The target was a bacterial DUF2442 domain-containing protein: MFYGIIIRMYYFEMNPYLRDVKPLNDYALELWFENDEHRIFDVKPYLSKGIFTRLQDPAIFSSARVVAGSVEWAGELDLSYDTLYLESKPAEASNAA

The starting binder was a nanobody, numbered sequentially along its chain: DVQLQASGGGSVQAGGSLRLSCVASQNILSFRTMGWYRQVPGSQRERVALINRVGVKYAGSVEGRFTISRDNAKNSIYLQMNNLKPEDSAVYYCRADSIMGYWGQGTQVTVSS

Here is the predicted structure of the unmutated complex.
């Protein structure tokens, strides 16, 4: 009986909005999401891609702030909450020995 | 460069309906999520309705009254707003999310009692 699968289609998973961000050393972002998840996002894969090359400037990188649930930096740089959630790792995983 | 053009706002009396449209300058299948947000003066933009390839999600205050939909052939999303209330008055913005997020310009919705 797949009855429960059909019911759950209407409750699909939406990625949470970002509540807070903290730029870290080595081009990482510490992220707190509205569902209380704490995650780390690695920006390094983006540093060679188009307008994101500007993030190599420490002044621009440190300007990260939350706007409407996503991250914006100075100079109209944006990473979507959706990207931030899908490509980040749980913060406790970064502490594993 | 992505451009989003929102339209369909206007003035209605409470209990009325409006349908908002947002046309993208490129294929909307390339976005992970699209949606509608609204803003009253002095507040941050708040999420109203989101749509992705799996389904939809609504703010609690609009659930059952608003319907988001997507027309891939027209590169458009829509917001059907029924049973409008004065507290629904706001500037409505569409947004598309892929790696980056992109905002449309707003369209004013005014609901008088």
């Amino acid at each position: 009986m797949f009855y429960g699968i059909i019911i759950r289609m209407y409750y699909f998973e939406m990625n949470p909005y970002l509540r807070d961000v903290k730029p870290l050393n080595d081009y990482a972002l510490e992220l707190w999401f509205e569902n209380d998840e704490h995650r780390i996002f690695d920006v390094k894969p983006y540093l060679s891609k188009g307008i994101f090359t500007r993030l190599q400037d420490p002044a621009i990188f440190s300007s990260a702030r939350v706007v409407a649930g996503s991250v914006e930096w100075a100079g109209e740089l944006d990473l979507s909450y959706d990207t931030l959630y899908l490509e980040s790792k749980p913060a406790e995983a970064s502490n594993a020995a | 460069d992505v451009q989003l053009q929102a339209s369909g706002g206007g003035s209605v009396q409470a209990g009325g309906s409006l349908r908002l449209s947002c046309v993208a300058s490129q294929n909307i299948l390339s976005f992970r999520t699209m949606g509608w947000y609204r803003q009253v003066p002095g507040s941050q933009r708040e999420r109203v309705a989101l749509i992705n390839r799996v389904g939809v999600k609504y703010a609690g205050s609009v659930e059952g009254r608003f319907t988001i939909s997507r027309d891939n052939a027209k590169n458009s999303i829509y917001l059907q707003m029924n049973n409008l209330k004065p507290e629904d008055s706001a500037v409505y913005y569409c947004r598309a999310d892929s790696i980056m997020g992109y905002w449309g310009q707003g369209t004013q919705v005014t609901v008088s009692s």

All structures and outcomes described here were computed predictions, untested by experiment.

The first variant carried alanine in place of Thr33 in CDR1 and, in CDR3, valine in place of Asp97 and arginine in place of both Ile99 and Gly101. Thr33 had grazed target Tyr81 and Asp82, and Ile99 had rested against target Tyr46 and Phe52. Asp97 and the Gly101 backbone had hydrogen-bonded to target Ser80 and Asp78, respectively. With these mutations installed, the binder was predicted to be far inferior to the starting design, which remained the reference. No reliable pose emerged, possibly because a charged arginine suited the aromatic patch poorly.

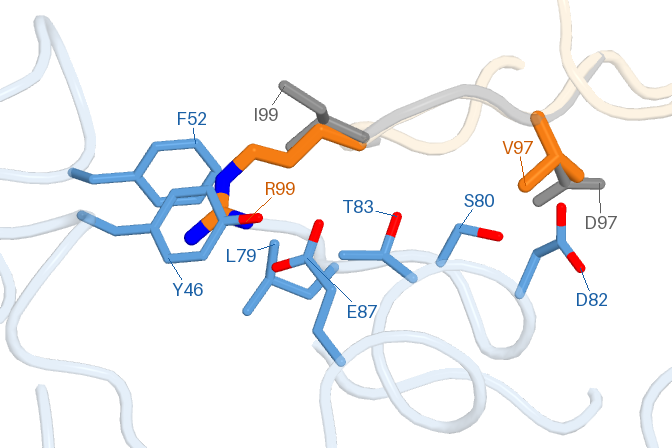
Arginine in place of Ile99 and valine in place of Asp97, overlaid on the reference pose, with old side chains gray, new ones orange and target residues, including Tyr46, Phe52 and Ser80, blue. These views use one predicted model apiece and draw its polar contacts as dashes; only those that persist from model to model count as bonds in the text.

The second variant had tyrosine in place of Arg32 in CDR1 and glutamine in place of Val56 in CDR2. Arg32 had lain against target Asp82 and Leu86, with a hydrogen bond to Thr83 and a salt bridge to Glu87, while Val56 had brushed target Phe12 and Met14. For predicted binding, the pair was harmful. The new contacts were uncertain, but removing a positive charge from beside an acidic surface was a plausible cause.

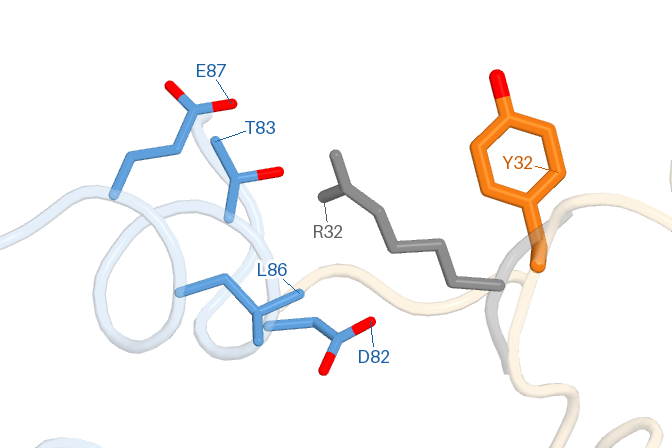
Tyrosine in place of Arg32, overlaid on the reference pose near target Asp82, Thr83, Leu86 and Glu87.

Next came serine in place of Leu50, methionine in place of Lys57, leucine in place of Ile99 and aspartate in place of Gly101. The two CDR2 residues had contacted target Met14, Ile99 the aromatic patch, and Gly101 target Asp78. Relative to the reference, these mutations made the modelled interaction much weaker. The binder could not be placed with confidence; its Asp101 may have repelled target Asp78, and serine offered Met14 little nonpolar surface.

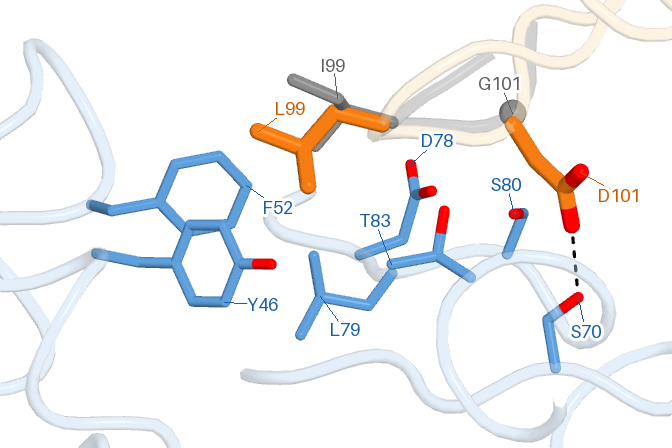
Leucine in place of Ile99 and aspartate in place of Gly101, with target Tyr46, Phe52 and Asp78.

Glutamate in place of Arg32 and asparagine in place of Asp97 altered the binder's partners for target Glu87 and Ser80, respectively. The takeaway was that predicted binding deteriorated sharply. Although no dependable complex was obtained, the charge reversal would probably have set a carboxylate against target Asp82 and Glu87.

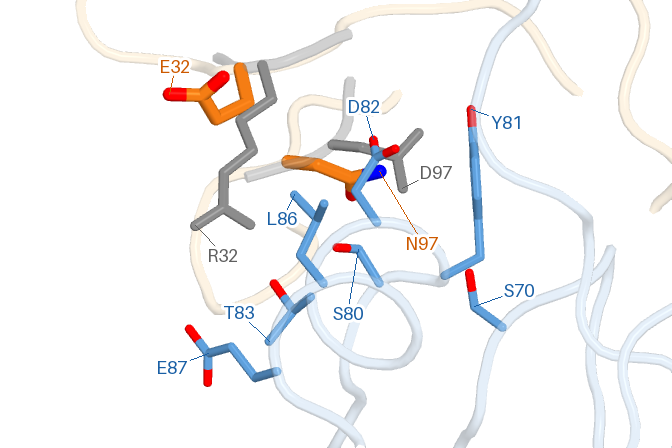
Glutamate in place of Arg32 and asparagine in place of Asp97, with target Ser80, Asp82 and Glu87.

The fifth variant combined threonine in place of Ser98 with proline in place of Ile99. Both original residues had hydrogen-bonded through their backbones to target Thr83, and Ile99 also to the backbone of target Ser80. With this pair installed, the nanobody was expected to be a much poorer binder. Its position was unresolved, but proline lacks an amide hydrogen and restricts the backbone, so it may have disrupted this pairing.

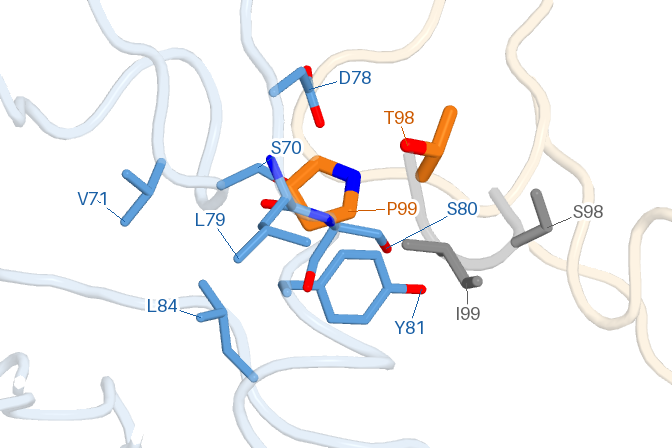
Proline in place of Ile99 and threonine in place of Ser98, overlaid on the reference pose near target Leu79, Ser80 and Tyr81.

Another variant introduced valine in place of Leu50, histidine in place of Arg95, leucine in place of Ile99 and glutamate in place of Gly101. Arg95, in CDR3, had formed a salt bridge with target Asp78 and a hydrogen bond with target Ser70; the others had met the target at Met14, the aromatic patch and Asp78. For computed binding, the combination was detrimental. No pose was trustworthy, though losing a positive charge and adding a negative one near Asp78 offered a likely explanation.

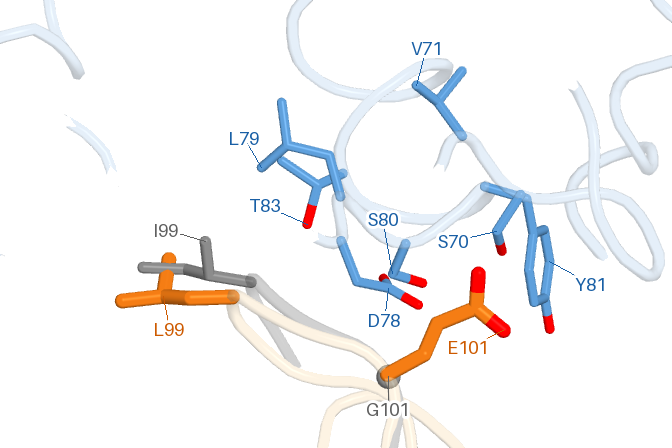
Leucine in place of Ile99 and glutamate in place of Gly101, overlaid on the reference pose near target Ser70, Asp78 and Ser80.

The seventh variant had serine in place of Thr33 and threonine in place of Val56. Thr33 had made glancing contact with target Tyr81 and Asp82, and Val56 with target Phe12 and Met14. Relative to the reference, the pair made the predicted interaction much stronger, and both mutations passed into a new reference. Ser33 hydrogen-bonded to target Tyr81, Thr56 only grazed target Met14, and framework Trp103 gained a hydrogen bond to target Glu72. Shedding a methyl group may have let the hydroxyl at position 33 orient better, although neither mutation was tested alone.

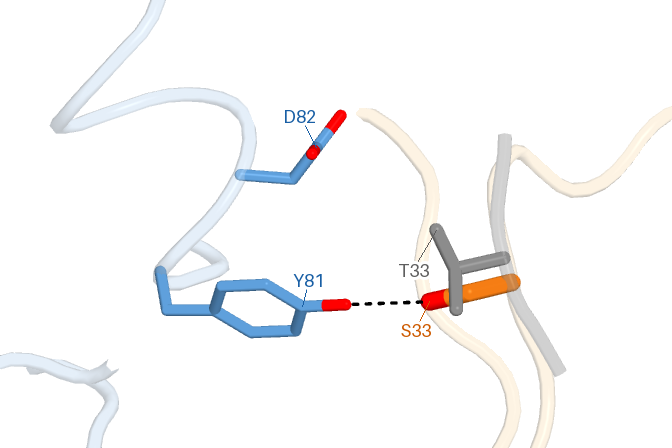
Serine in place of Thr33, with target Tyr81 and Asp82.

Aspartate was then introduced in place of both Asn52 and Gly101. In the new reference, Asn52 of CDR2 had leaned on target Met14, and the Gly101 backbone had bonded to target Asp78. The result was that modelled binding deteriorated greatly. The geometry remained uncertain, but carboxylates were presumably poor neighbours for a nonpolar methionine and another aspartate.

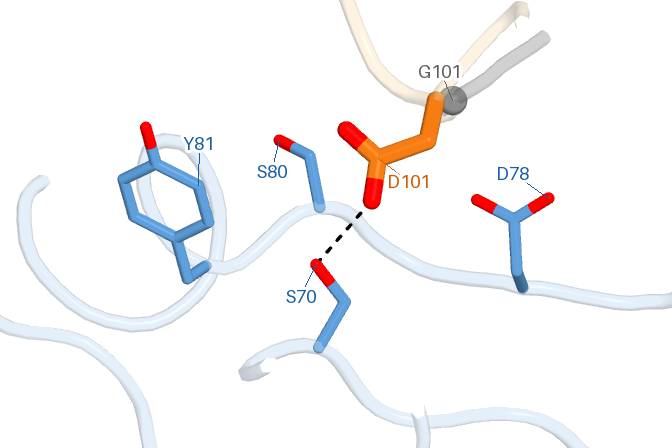
Aspartate in place of Gly101, with target Ser70, Asp78, Ser80 and Tyr81.

The ninth variant carried tyrosine in place of Leu50, which had touched target Met14 and Tyr17, and threonine in place of Ser98, whose backbone had bonded to target Thr83. With these installed, the binder was predicted to be markedly inferior. It had no well-defined pose. A rigid ring may have fitted poorly at position 50, or the branched threonine may have strained CDR3.

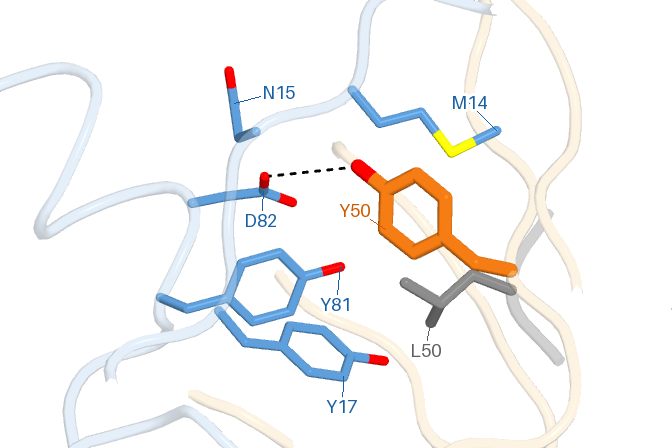
Tyrosine in place of Leu50, with target Met14, Tyr17 and Tyr81.

The next variant had isoleucine in place of Val54, histidine in place of Asp97, alanine in place of Ser98 and tyrosine in place of Gly101. Val54, in CDR2, had contacted target Phe12, and the three CDR3 residues had hydrogen-bonded to target Ser80, Thr83 and Asp78, respectively. For predicted binding, the set was very harmful. New contacts could not be assigned, but two added rings might have crowded the loop against the target.

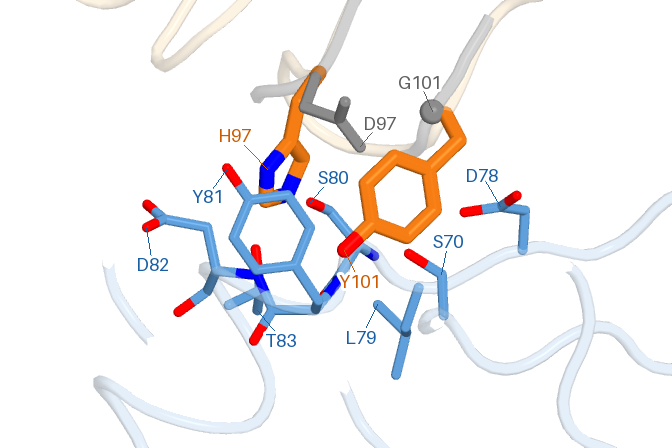
Histidine in place of Asp97 and tyrosine in place of Gly101, overlaid on the reference pose near target Asp78, Ser80 and Tyr81.

Phenylalanine in place of Leu50, isoleucine in place of Val54 and tyrosine in place of Thr56 accompanied asparagine in place of Met100. The CDR2 residues had collectively touched target Phe12, Met14 and Tyr17, while Met100 of CDR3 had nestled against target Ile51 and Phe52. Relative to the reference, the mutations made the computed interaction far weaker. No arrangement was convincing; polar asparagine probably matched the hydrophobic patch badly, and the bulkier CDR2 may have contributed.

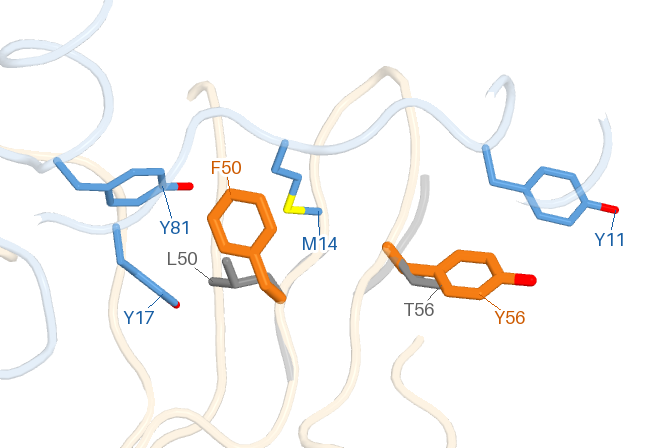
Phenylalanine in place of Leu50 and tyrosine in place of Thr56, overlaid on the reference pose near target Met14, Tyr17 and Tyr81.

The twelfth variant brought arginine in place of both Leu50 and Ser98, lysine in place of Arg53 and valine in place of Thr56. Leu50 had lain against target Met14 and Tyr17, Thr56 had skimmed that methionine, and the Ser98 backbone had bonded to target Thr83. Arg53 had lacked any persistent contact. The takeaway was that predicted binding improved greatly, and the variant became the reference with all four mutations.

Arg50 kept the contacts of leucine, added packing and a hydrogen bond with target Tyr81, and bonded to the backbone of target Asn15. Arg98 retained the backbone bond, Lys53 still had no steady partner, and Val56 remained marginal. Elsewhere, Ser33 gained a hydrogen bond to target Asp82 and framework Tyr37 settled against target Tyr17, although Arg32 lost a salt bridge that it had by then formed with Asp82, and the binder's Asp97 came close to that same negative charge. Arg50 seemed the likeliest contributor, its flexible stem supplying packing and its tip hydrogen bonds, but its effect was not isolated.

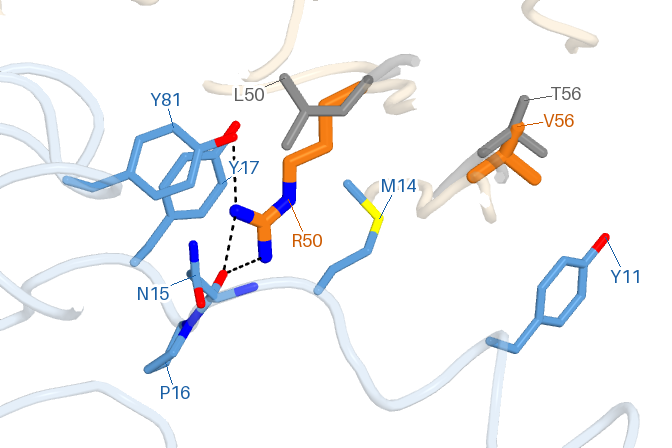
Arginine in place of Leu50 and valine in place of Thr56, with target Met14, Asn15, Tyr17 and Tyr81.

There followed threonine in place of Ser33, aspartate in place of Asn52, arginine in place of Lys57 and histidine in place of Asp97. Ser33 had bonded to target Tyr81 and Asp82, and Asp97 to target Ser80; Asn52 and, faintly, Lys57 had touched target Met14. With these mutations installed, the binder was expected to be far inferior. Its placement was unreliable, but the hydrogen bonds from positions 33 and 97 may both have been disturbed.

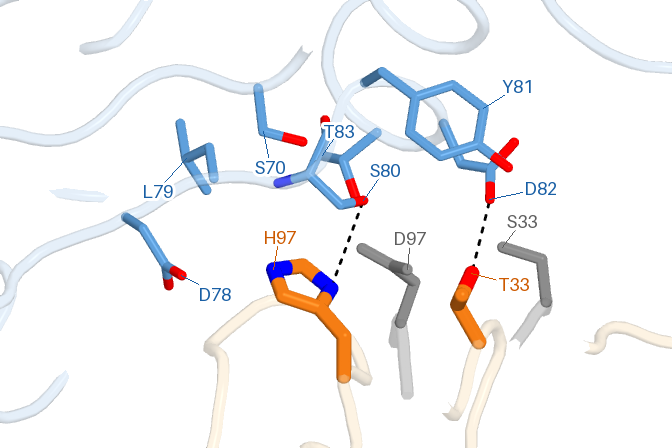
Histidine in place of Asp97 and threonine in place of Ser33, with target Ser80, Tyr81 and Asp82.

The fourteenth variant had leucine in place of both the binder's Ile51 and Met100, tryptophan in place of Asp97 and lysine in place of Gly101. In that order, the old residues had met the target at Met14 (lightly), Ile51 and Phe52, Ser80 and Tyr81, and Asp78. For modelled binding, the combination was severely damaging. No credible pose resulted, perhaps because tryptophan was too large for the space that aspartate had occupied.

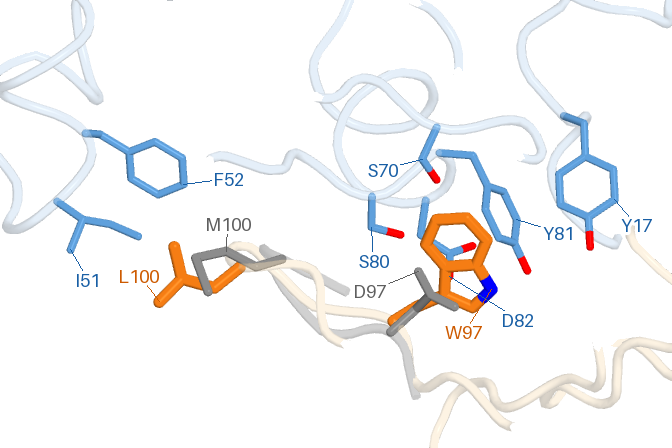
Tryptophan in place of Asp97 and leucine in place of Met100, overlaid on the reference pose near target Ile51, Phe52 and Ser80.

Threonine in place of Asn52 and leucine in place of Val56 were then combined with tyrosine in place of Arg95 and valine in place of Gly101. The first two had bordered target Met14, and the other two had engaged target Asp78. Relative to the reference, these changes made the predicted interaction much weaker. The contacts were indeterminate, but tyrosine could not have reproduced the arginine's salt bridge, which may have mattered.

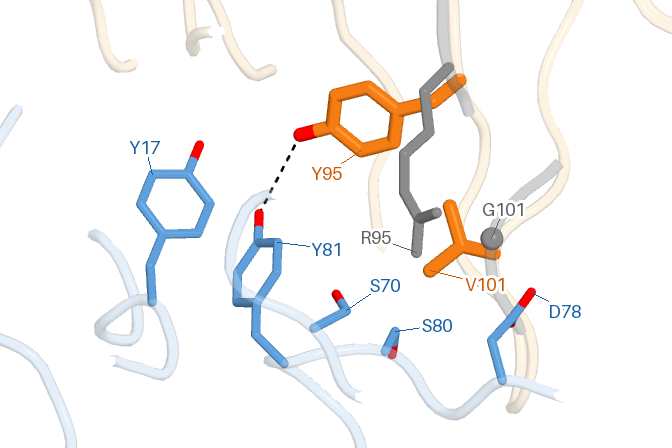
Valine in place of Gly101 and tyrosine in place of Arg95, with target Ser70, Asp78 and Ser80.

The sixteenth variant carried valine in place of Arg32, proline in place of Arg50, leucine in place of Asn52 and glutamate in place of Asp97. Arg32 had hydrogen-bonded to target Thr83, Arg50 to target Asn15 and Tyr81, and Asp97 to target Ser80, while Asn52 had adjoined target Met14. In sum, computed binding deteriorated steeply. No secure pose was found, plausibly because neither valine nor proline could supply the arginines' side-chain hydrogen bonds.

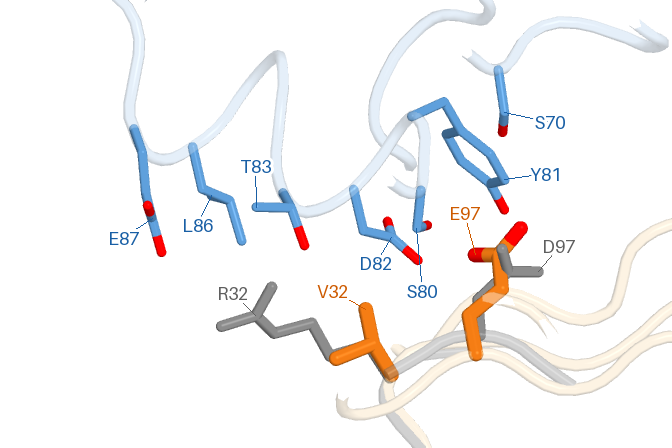
Glutamate in place of Asp97 and valine in place of Arg32, overlaid on the reference pose near target Ser80, Asp82 and Thr83.

A further variant had glycine in place of Arg32, leucine in place of Arg50, threonine in place of Asn52 and methionine in place of Ile99. Their target partners had included Thr83, Tyr81, Met14 and Phe52, respectively. With all four installed, the nanobody was predicted to bind far less well. The complex was poorly defined, so the probable cost of losing both arginines could not be separated from the other changes.

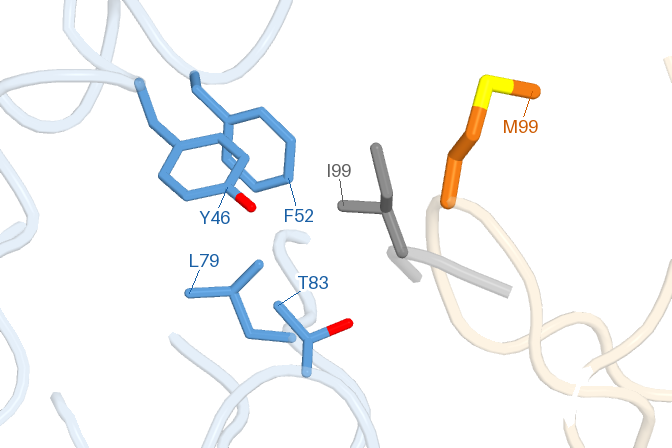
Methionine in place of Ile99, overlaid on the reference pose near target Tyr46, Phe52, Leu79 and Thr83.

Leucine in place of Arg50 was also paired with proline in place of Ile99. Arg50 had spanned target Met14, Asn15, Tyr17 and Tyr81, and Ile99 had joined aromatic packing to backbone bonds with target Ser80 and Thr83. For expected binding, the pair was highly unfavorable. Again the pose was doubtful. Since leucine at position 50 had supported a defined complex earlier, proline was the likelier cause of that uncertainty.

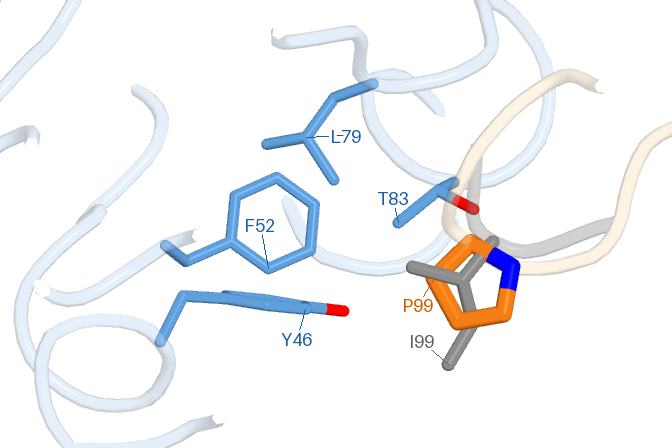
Proline in place of Ile99, with target Tyr46, Phe52, Leu79 and Thr83.

The nineteenth variant had asparagine in place of Arg50, which had reached from target Met14 to Tyr81, and leucine in place of Gly101, whose backbone had bonded to target Asp78. Relative to the reference, the pair made the modelled interaction far weaker. Asn50 still touched target Met14 and bonded to Tyr81, but no longer reached target Asn15 or Tyr17. Leu101 kept the backbone bond and pressed against target Ser70, Asp78 and Ser80. The binder's Tyr37 lost its contacts with target Tyr17, and Arg95 its bond to target Ser70, while Arg32 gained a salt bridge to target Glu87 and framework Arg47 a contact with target Ala68. Asparagine was probably too short, and leucine may have displaced Arg95.

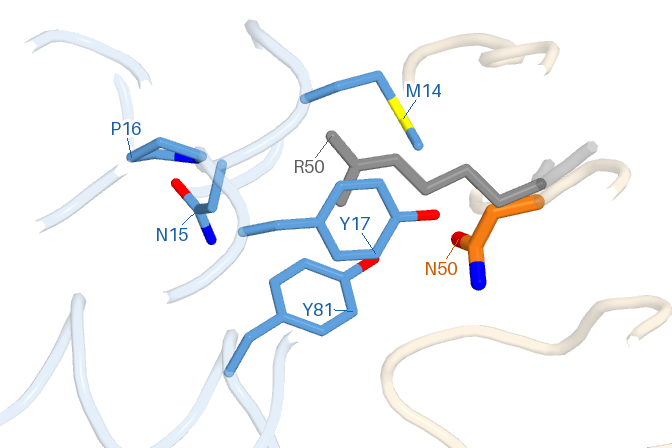
Asparagine in place of Arg50, with target Met14, Asn15, Tyr17 and Tyr81.

The best design overall was the twelfth variant, which had a confidently modelled interface and was predicted to bind far better than the start. With position 56 restored to valine, it differed by serine in place of Thr33, arginine in place of Leu50 and Ser98, and lysine in place of Arg53.

Its sequence was: DVQLQASGGGSVQAGGSLRLSCVASQNILSFRSMGWYRQVPGSQRERVARINKVGVKYAGSVEGRFTISRDNAKNSIYLQMNNLKPEDSAVYYCRADRIMGYWGQGTQVTVSS

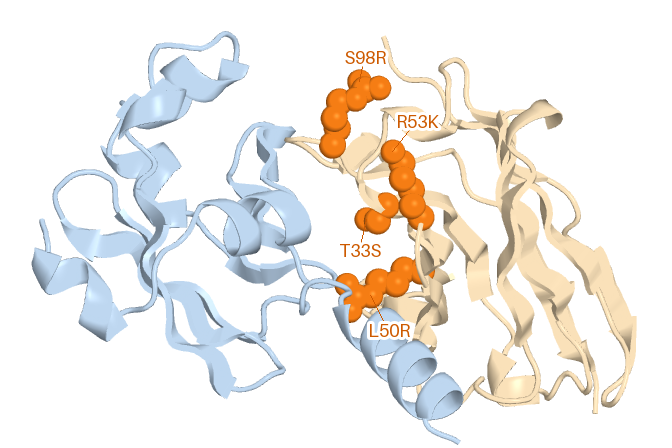
The whole final complex, with the target pale blue, the binder pale orange and side chains that differ from the start as orange spheres.

Taken together, the predictions favored a CDR3 whose backbone hydrogen-bonded to target Asp78, Ser80 and Thr83. Within that loop, they favored hydrophobic Ile99 and Met100 against target Tyr46, Ile51 and Phe52, positive Arg95 opposite target Asp78, short polar Asp97 beside target Ser80, and glycine at position 101. Position 98 acted through its backbone and accommodated either serine or arginine. Around the loop, the preferred binder had a small hydroxyl side chain at position 33, arginine at position 32 beside target Asp82 and Thr83, and a long hydrogen-bond donor, arginine, at position 50. Framework Tyr37, Arg47 and Trp103 completed the surface against target Tyr17, Glu34 and Ala68.

Because every variant carried several mutations, the liabilities of individual positions remained inferences. The predictions disfavored variants with acidic residues at binder positions 32, 52 or 101, rings at 50, 95 or 97, proline or a charge at 99, or a polar residue at 100. Every variant that replaced Arg32, Asn52, Arg95, Asp97, Ile99, Met100 or Gly101 fared worse, so the predictions favored preserving these residues while adding hydrogen bonds around target Tyr81.